The target was a MobA/VirD2-like nuclease domain-containing protein from Eubacteriales.

Target sequence: MAITKIHPIKSTLNLAIDYIVNGDKTDEQLLVSTHKCHQSTAHTQFLRTRVEAGTKGTVLARHLIQYFLPGETTPETAHRIGLELCKKILKDEYEFVLSTHIDKGHIHNHIIFNNVNMVTRKCYQSNKKSYHKIRYQSDKLCKEN

Starting minibinder: DEAEFERKVRRAAHRVMAAFFDGDDPADPEVARFVSLEEFARLDEEGFDDAMTRIVARIRRLL

Predicted structure:
Amino acid sequence: MAITKIHPIKSTLNLAIDYIVNGDKTDEQLLVSTHKCHQSTAHTQFLRTRVEAGTKGTVLARHLIQYFLPGETTPETAHRIGLELCKKILKDEYEFVLSTHIDKGHIHNHIIFNNVNMVTRKCYQSNKKSYHKIRYQSDKLCKEN
Amino acid sequence: DEAEFERKVRRAAHRVMAAFFDGDDPADPEVARFVSLEEFARLDEEGFDDAMTRIVARIRRLL
């Protein structure tokens, strides 16, 4: 079981990406995965996709966090759960960066994904329905692992 | 130099983020000098991105 939180990123995108991939507090075996972007250039790639789509809104990306219960999982299992969650909610249609943080026995997944869908060129719809989907898929994946 | 200043700003901002996301102690002097405990408790209600934008500006002034 994991607690999920999500919030928009409007102006701190580069700082947030850098935090989740290069944070000083992460294990030396930091687990990072990317989709349709490279971790060192993801900020620029997100902005380029936004320009190509002609997007006008202020939200650049969404930051999704999964907090696993102490002792419930391993870093590798948590990272796999994070990747499957991205497949379920983003359907290979969004650029994203996933990092698994291991800090004092607490395991968290950080997912930063572009607000712009690369396929439809529409923005992600953050509302109660989309959050229920995230919660449902996260809980289901945790039970299956 | 300017690159070193930017690294210091980033490190200070990351410590605030670690307290918020990863459960690090917000009373750590390296966090508390930029964000009071009262202010820290309200970050989630304010909108984290908006709060961090303001806090980064404060870090830049105080470093």

All the structures and binding effects described here were predicted by computation, and none was measured.

## Trial 1: Position 48

We began with binder phenylalanine 48 to leucine, in helix 4, where the ring rested against target His7. The variant ranked worse than the starting design and was dropped. Leucine kept no lasting contact with the target, so its shape probably fitted this spot less well.

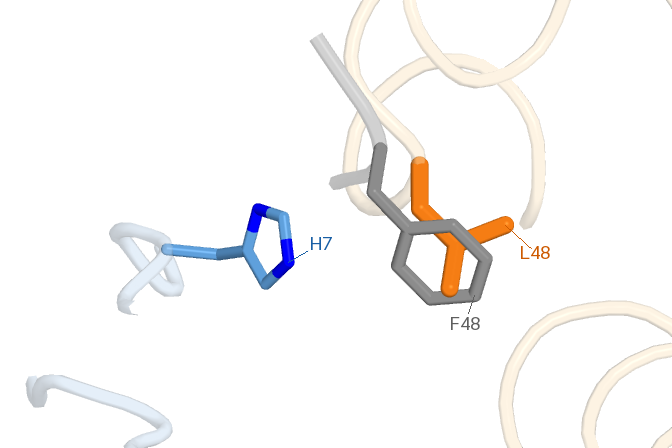
Phenylalanine 48 to leucine beside target His7, with the old side chain gray, the new one orange and the target residue blue. Only one of the repeated predictions is pictured each time, with dashes for its possible hydrogen bonds; a bond that most other predictions lack is treated as absent in the text.

## Trial 2: Positions 18 and 49

Next came alanine 18 to methionine with aspartate 49 to asparagine. Ala18, in helix 1, touched target Tyr19, while Asp49, in helix 4, hydrogen-bonded to the target's loop of Lys10, Ser11 and Thr12.

The pair ranked far worse, and no reliable complex emerged. Methionine may have crowded the tyrosine, or asparagine may have suited the loop's backbone less well than a carboxylate.

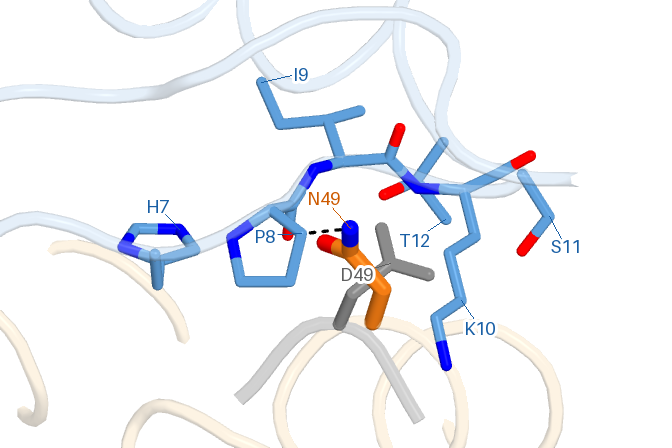
Aspartate 49 to asparagine, with target residues His7 through Thr12.

## Trial 3: Position 17

In helix 1, we changed methionine 17 to phenylalanine. The methionine lay against Leu15, Ala16 and Tyr19 of a target helix.

This was predicted to improve binding and became the best design so far. Phenylalanine touched the same residues, perhaps covering them better with its rigid ring. Elsewhere, binder His14 gained a hydrogen bond to target Asp18, and binder Glu45 a salt bridge to target Lys5, although binder Phe48 lost its contact.

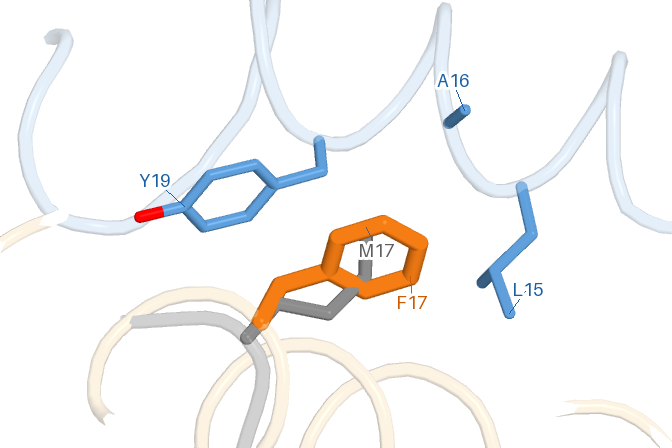
Methionine 17 to phenylalanine, with target Leu15, Ala16 and Tyr19.

## Trial 4: Positions 50 and 52

Helix 4 then received aspartate 50 to glutamine and methionine 52 to phenylalanine. Asp50 formed a salt bridge with target Lys10, and Met52 touched target Thr12 and Leu15.

This variant ranked far worse and could not be placed with confidence. Either the lost charge or the added bulk could have been responsible.

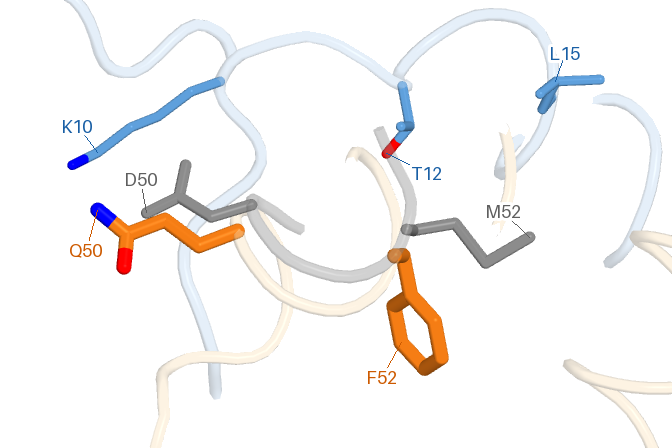
Methionine 52 to phenylalanine and aspartate 50 to glutamine, with target Lys10, Thr12 and Leu15.

## Trial 5: Positions 22 and 45

We paired aspartate 22 to asparagine with glutamate 45 to serine. From helix 1, Asp22 hydrogen-bonded to target Tyr19, His101, His108 and His110. From helix 3, Glu45 met target Lys5 and His7.

Together they were predicted to impair binding severely. Asn22 kept only the tyrosine bond, and Ser45 merely grazed the target. The histidine cluster probably preferred a charged hydrogen-bond acceptor to a neutral amide, though serine may have contributed.

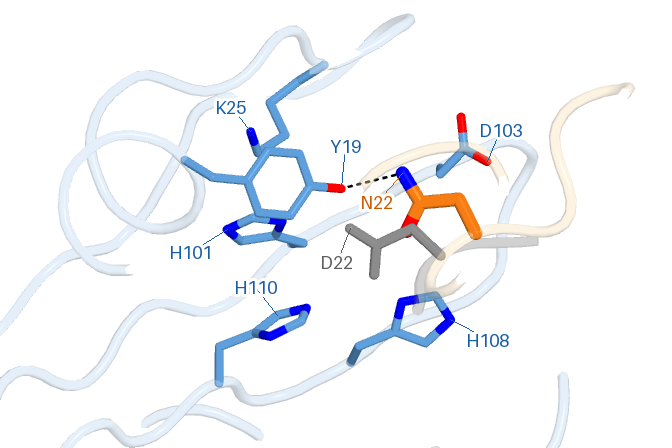
Aspartate 22 to asparagine, with target Tyr19, His101, His108 and His110.

## Trial 6: Positions 13 and 22

Within helix 1, we tried alanine 13 to leucine and aspartate 22 to arginine. Ala13 touched target Leu15, and Asp22 engaged the target's histidine cluster and Lys25.

The result ranked far worse, with no dependable binding geometry. A long, positive arginine plausibly conflicted with that site, although leucine could also have been too bulky.

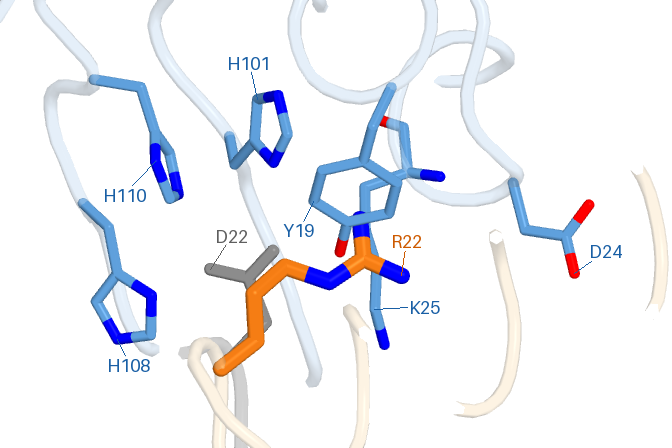
Aspartate 22 to arginine, laid onto the earlier design's pose, with target Tyr19, Lys25, His101, His108 and His110.

## Trial 7: Positions 30 and 45

This trial combined glutamate 30 to aspartate with glutamate 45 to proline. Glu30, in helix 2, had no regular target partner, whereas Glu45 touched target His7 and paired with Lys5.

The combination ranked worse. Asp30 remained unengaged, Pro45 touched only target His7, and binder Phe21 lost target His110. The missing contacts may have mattered, as may proline's constraint on the helix.

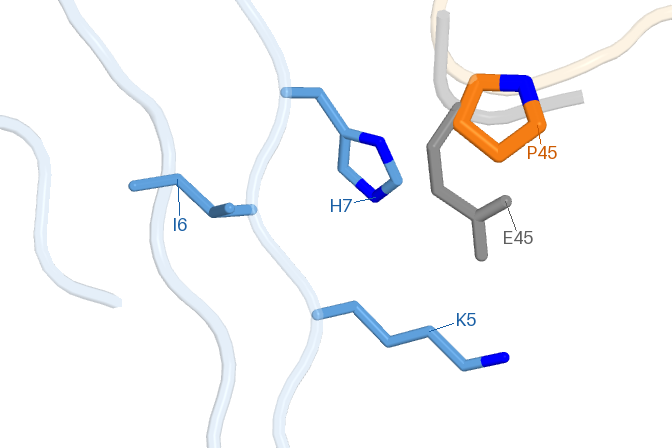
Glutamate 45 to proline, with target Lys5, Ile6 and His7.

## Trial 8: Positions 24 and 49

Then came aspartate 24 to tryptophan and aspartate 49 to glutamate. Binder Asp24, in a loop, formed a salt bridge with target Lys25 near the like-charged Asp103. Binder Asp49 held the target loop from Lys10 to Thr12.

Predicted binding was greatly impaired. Trp24 only brushed the target. Glu49 kept the backbone hydrogen bonds but lost the one to target Ser11's side chain, and binder Met52 lost its contacts. The longer glutamate may have displaced helix 4, but the lost salt bridge was another candidate.

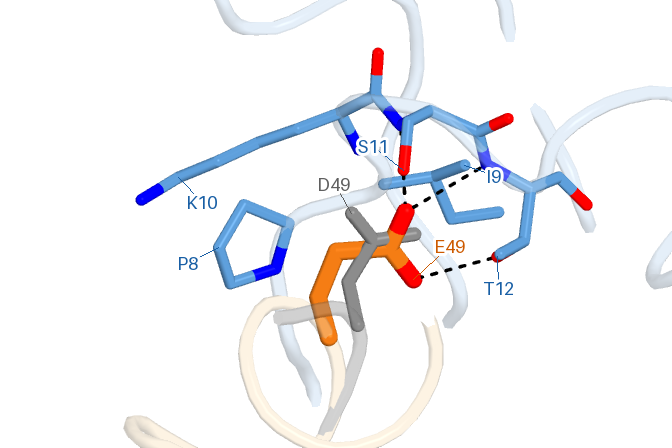
Aspartate 49 to glutamate, with target residues Pro8 through Thr12.

## Trial 9: Position 49

Aspartate 49 to threonine was tested alone, replacing the carboxylate bonded to target Lys10, Ser11 and Thr12.

It ranked far worse. Threonine touched target Ile9 and hydrogen-bonded to the backbone of Pro8, but all the original loop bonds disappeared. This isolated position 49 and suggested that the loop favored a short carboxylate, which can accept bonds from several backbone amides at once.

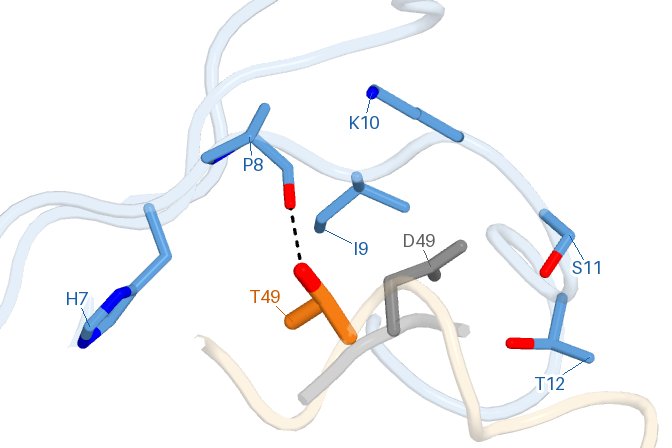
Aspartate 49 to threonine, with target residues His7 through Thr12.

## Trial 10: Positions 20 and 43

We next made phenylalanine 20 to tyrosine in helix 1 and leucine 43 to methionine in helix 3. Neither original residue touched the target consistently.

The pair ranked better, and both joined Phe17 in the best design so far. Tyr20 just skimmed target Tyr67, while Met43 found no lasting partner. Binder Phe48 regained target His7, but binder Glu45 and Met52 lost target Lys5 and Leu15, respectively. These contacts did not clearly explain the gain.

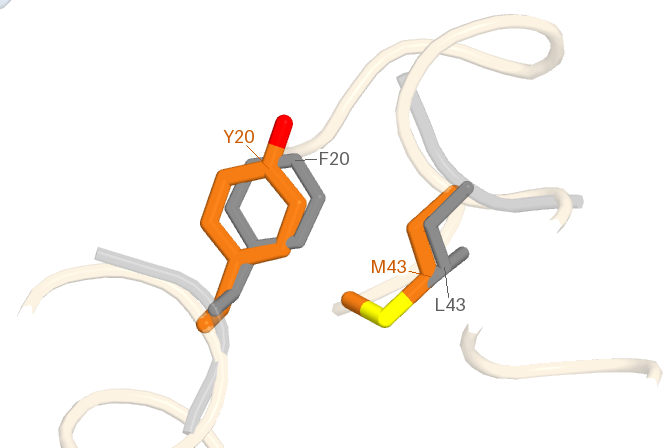
Phenylalanine 20 to tyrosine and leucine 43 to methionine, with no target residue near enough to draw.

## Trial 11: Positions 22 and 53

Aspartate 22 to tyrosine came with threonine 53 to asparagine. Asp22 bonded to the target histidines, and Thr53, in helix 4, to target Ser11.

A large impairment of binding was predicted, and the binder's placement was uncertain. Tyrosine probably could not reproduce the carboxylate's bonds, though the effects of the two mutations were not separated.

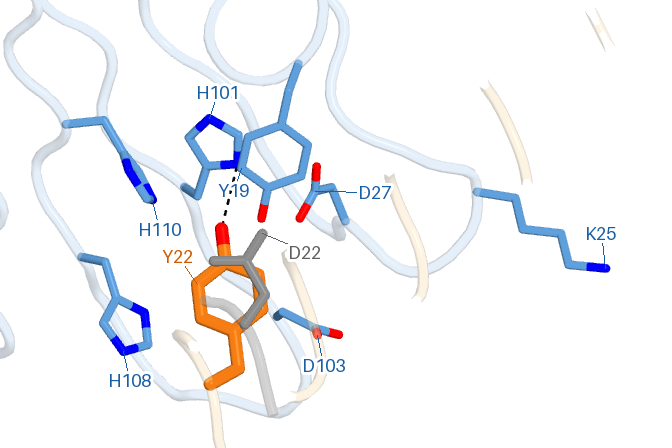
Aspartate 22 to tyrosine, with target Tyr19, Lys25, His101, His108 and His110.

## Trial 12: Positions 34 and 48

Here we changed phenylalanine 34 to tyrosine and phenylalanine 48 to isoleucine. Phe34, in helix 2, had no stable target contact, and Phe48 leaned on target His7.

This was predicted to improve binding, and both mutations were carried forward. Tyr34 stayed unengaged, while Ile48 kept the histidine contact that leucine had lost. Binder His14 and Phe21 gained contacts with target Leu15 and Tyr19, respectively. Isoleucine's branching may have fitted better than leucine's, but neither mutation could be credited alone.

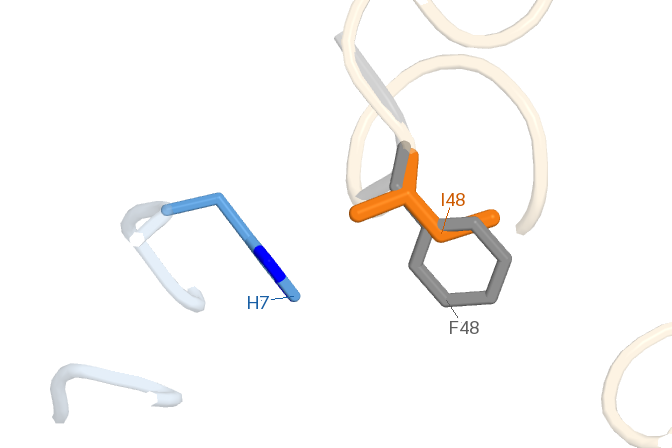
Phenylalanine 48 to isoleucine beside target His7.

## Trial 13: Positions 14 and 21

Back in helix 1, we tried histidine 14 to methionine and phenylalanine 21 to tryptophan. His14 lay along target Leu15, Asp18 and Tyr19. Phe21 sat among target His7, Tyr19, His63, Ile65 and His110.

The variant ranked far worse. Both replacements kept those neighbors, but position 14 lost its hydrogen bond to target Leu15's backbone, and position 21 its backbone hydrogen bond with target Tyr67. Touching the same surface was apparently insufficient without the geometry for those bonds.

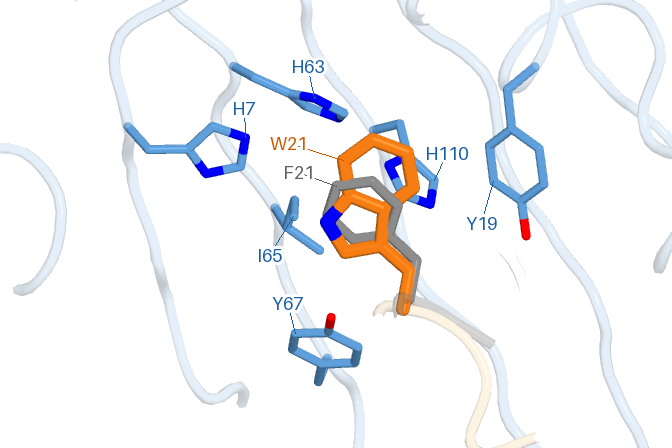
Phenylalanine 21 to tryptophan, with target His7, Tyr19, His63, Ile65, Tyr67 and His110.

## Trial 14: Positions 22 and 49

Aspartate 22 to methionine was combined with aspartate 49 to asparagine. Asp22 now bonded to target Tyr19, His101 and His108 and formed a salt bridge with Lys25. Binder Asp49 still held the target loop.

This ranked far worse and gave no trustworthy complex. Removing both carboxylates likely weakened both polar anchors.

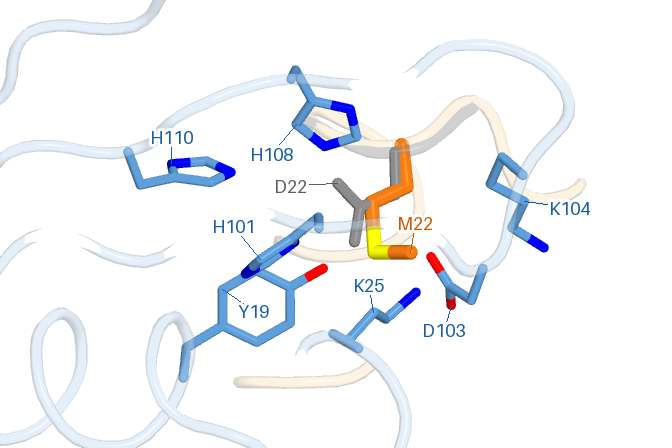
Aspartate 22 to methionine, laid onto the earlier design's pose, with target Tyr19, Lys25, His101, His108 and His110.

## Trial 15: Positions 21 and 24

We tested phenylalanine 21 to methionine with aspartate 24 to phenylalanine. Phe21 occupied the site around target His63 and Ile65, while binder Asp24 only just reached target Lys25 and Lys104.

These mutations were predicted to impair binding greatly, leaving the arrangement unresolved. Flexible methionine may have filled the ring's site poorly, or the new loop phenylalanine may have been disruptive.

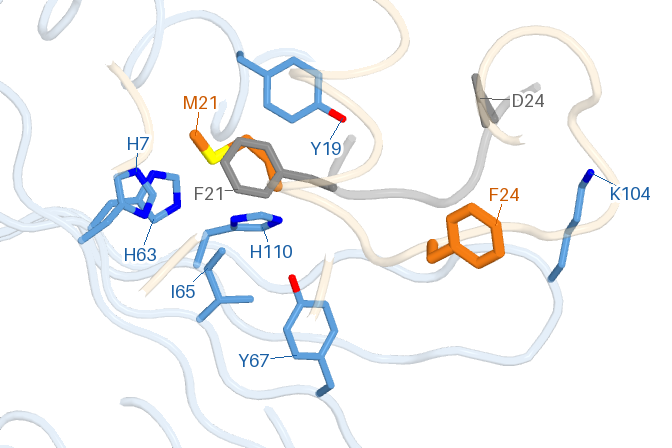
Phenylalanine 21 to methionine and aspartate 24 to phenylalanine, with target His7, Tyr19, His63, Ile65 and Lys104.

## Trial 16: Positions 10 and 21

Helix 1 received arginine 10 to glutamate and phenylalanine 21 to histidine. Arg10 touched target Leu15 and Asp18, and Phe21 met target His7, Tyr19, His63, Ile65 and His110.

Against the best design so far, this ranked far worse. Glu10 disengaged, and His21 retained only target Tyr19 and Ile65. Repulsion from target Asp18 and a smaller, more polar ring were both plausible causes.

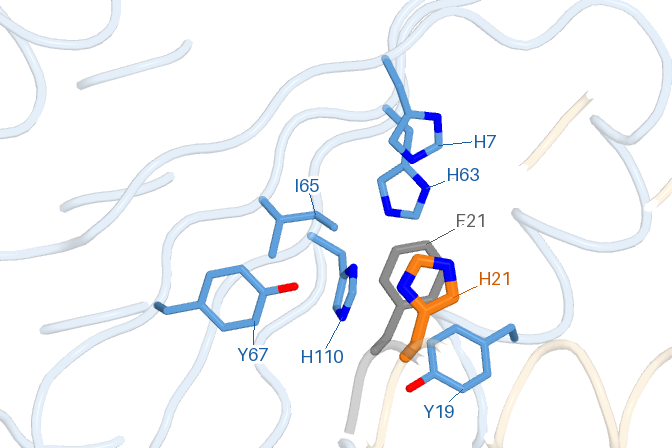
Phenylalanine 21 to histidine, with target His7, Tyr19, His63, Ile65, Tyr67 and His110.

## What the predictions favored

The overall best design came from trial 12 and ranked far better than the start, with a confidently predicted interface. Its new residues were Phe17, Tyr20, Tyr34, Met43 and Ile48.

Final sequence: DEAEFERKVRRAAHRVFAAYFDGDDPADPEVARYVSLEEFARMDEEGIDDAMTRIVARIRRLL

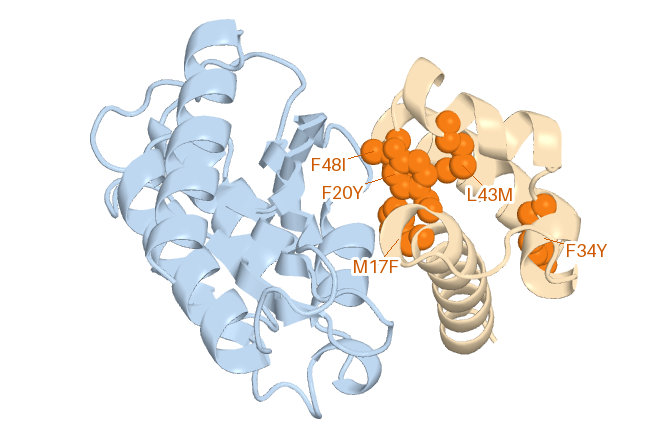
The whole final complex, with the target pale blue, the binder pale orange and side chains that differ from the start as orange spheres.

So what did this target want? The predictions favored a binder that presented helices 1 and 4, each with an aspartate anchor. Binder Asp22 met target Tyr19, Lys25 and the histidine cluster, while binder Asp49 held the target backbone from Lys10 to Thr12. Every variant replacing either ranked far worse, although only position 49 was tested alone. Binder Asp50 and Thr53 added polar contacts to the same loop.

Alongside these anchors, the predictions favored closely fitting hydrophobic side chains: binder Phe17 against the target helix, Phe21 in the site around target Ile65, and isoleucine or phenylalanine at 48 beside target His7. Binder His14 supplied a hydrogen bond to the target helix. Only Phe17 was an individually isolated improvement, and the roles of Tyr20, Tyr34 and Met43 remained unclear.

The predictions argued against leucine at binder position 48 and against neutralizing or lengthening either aspartate anchor. On the weaker evidence of paired mutations, they also discouraged replacing binder Phe21 or His14, enlarging Ala13 or Ala18, and placing proline at 45.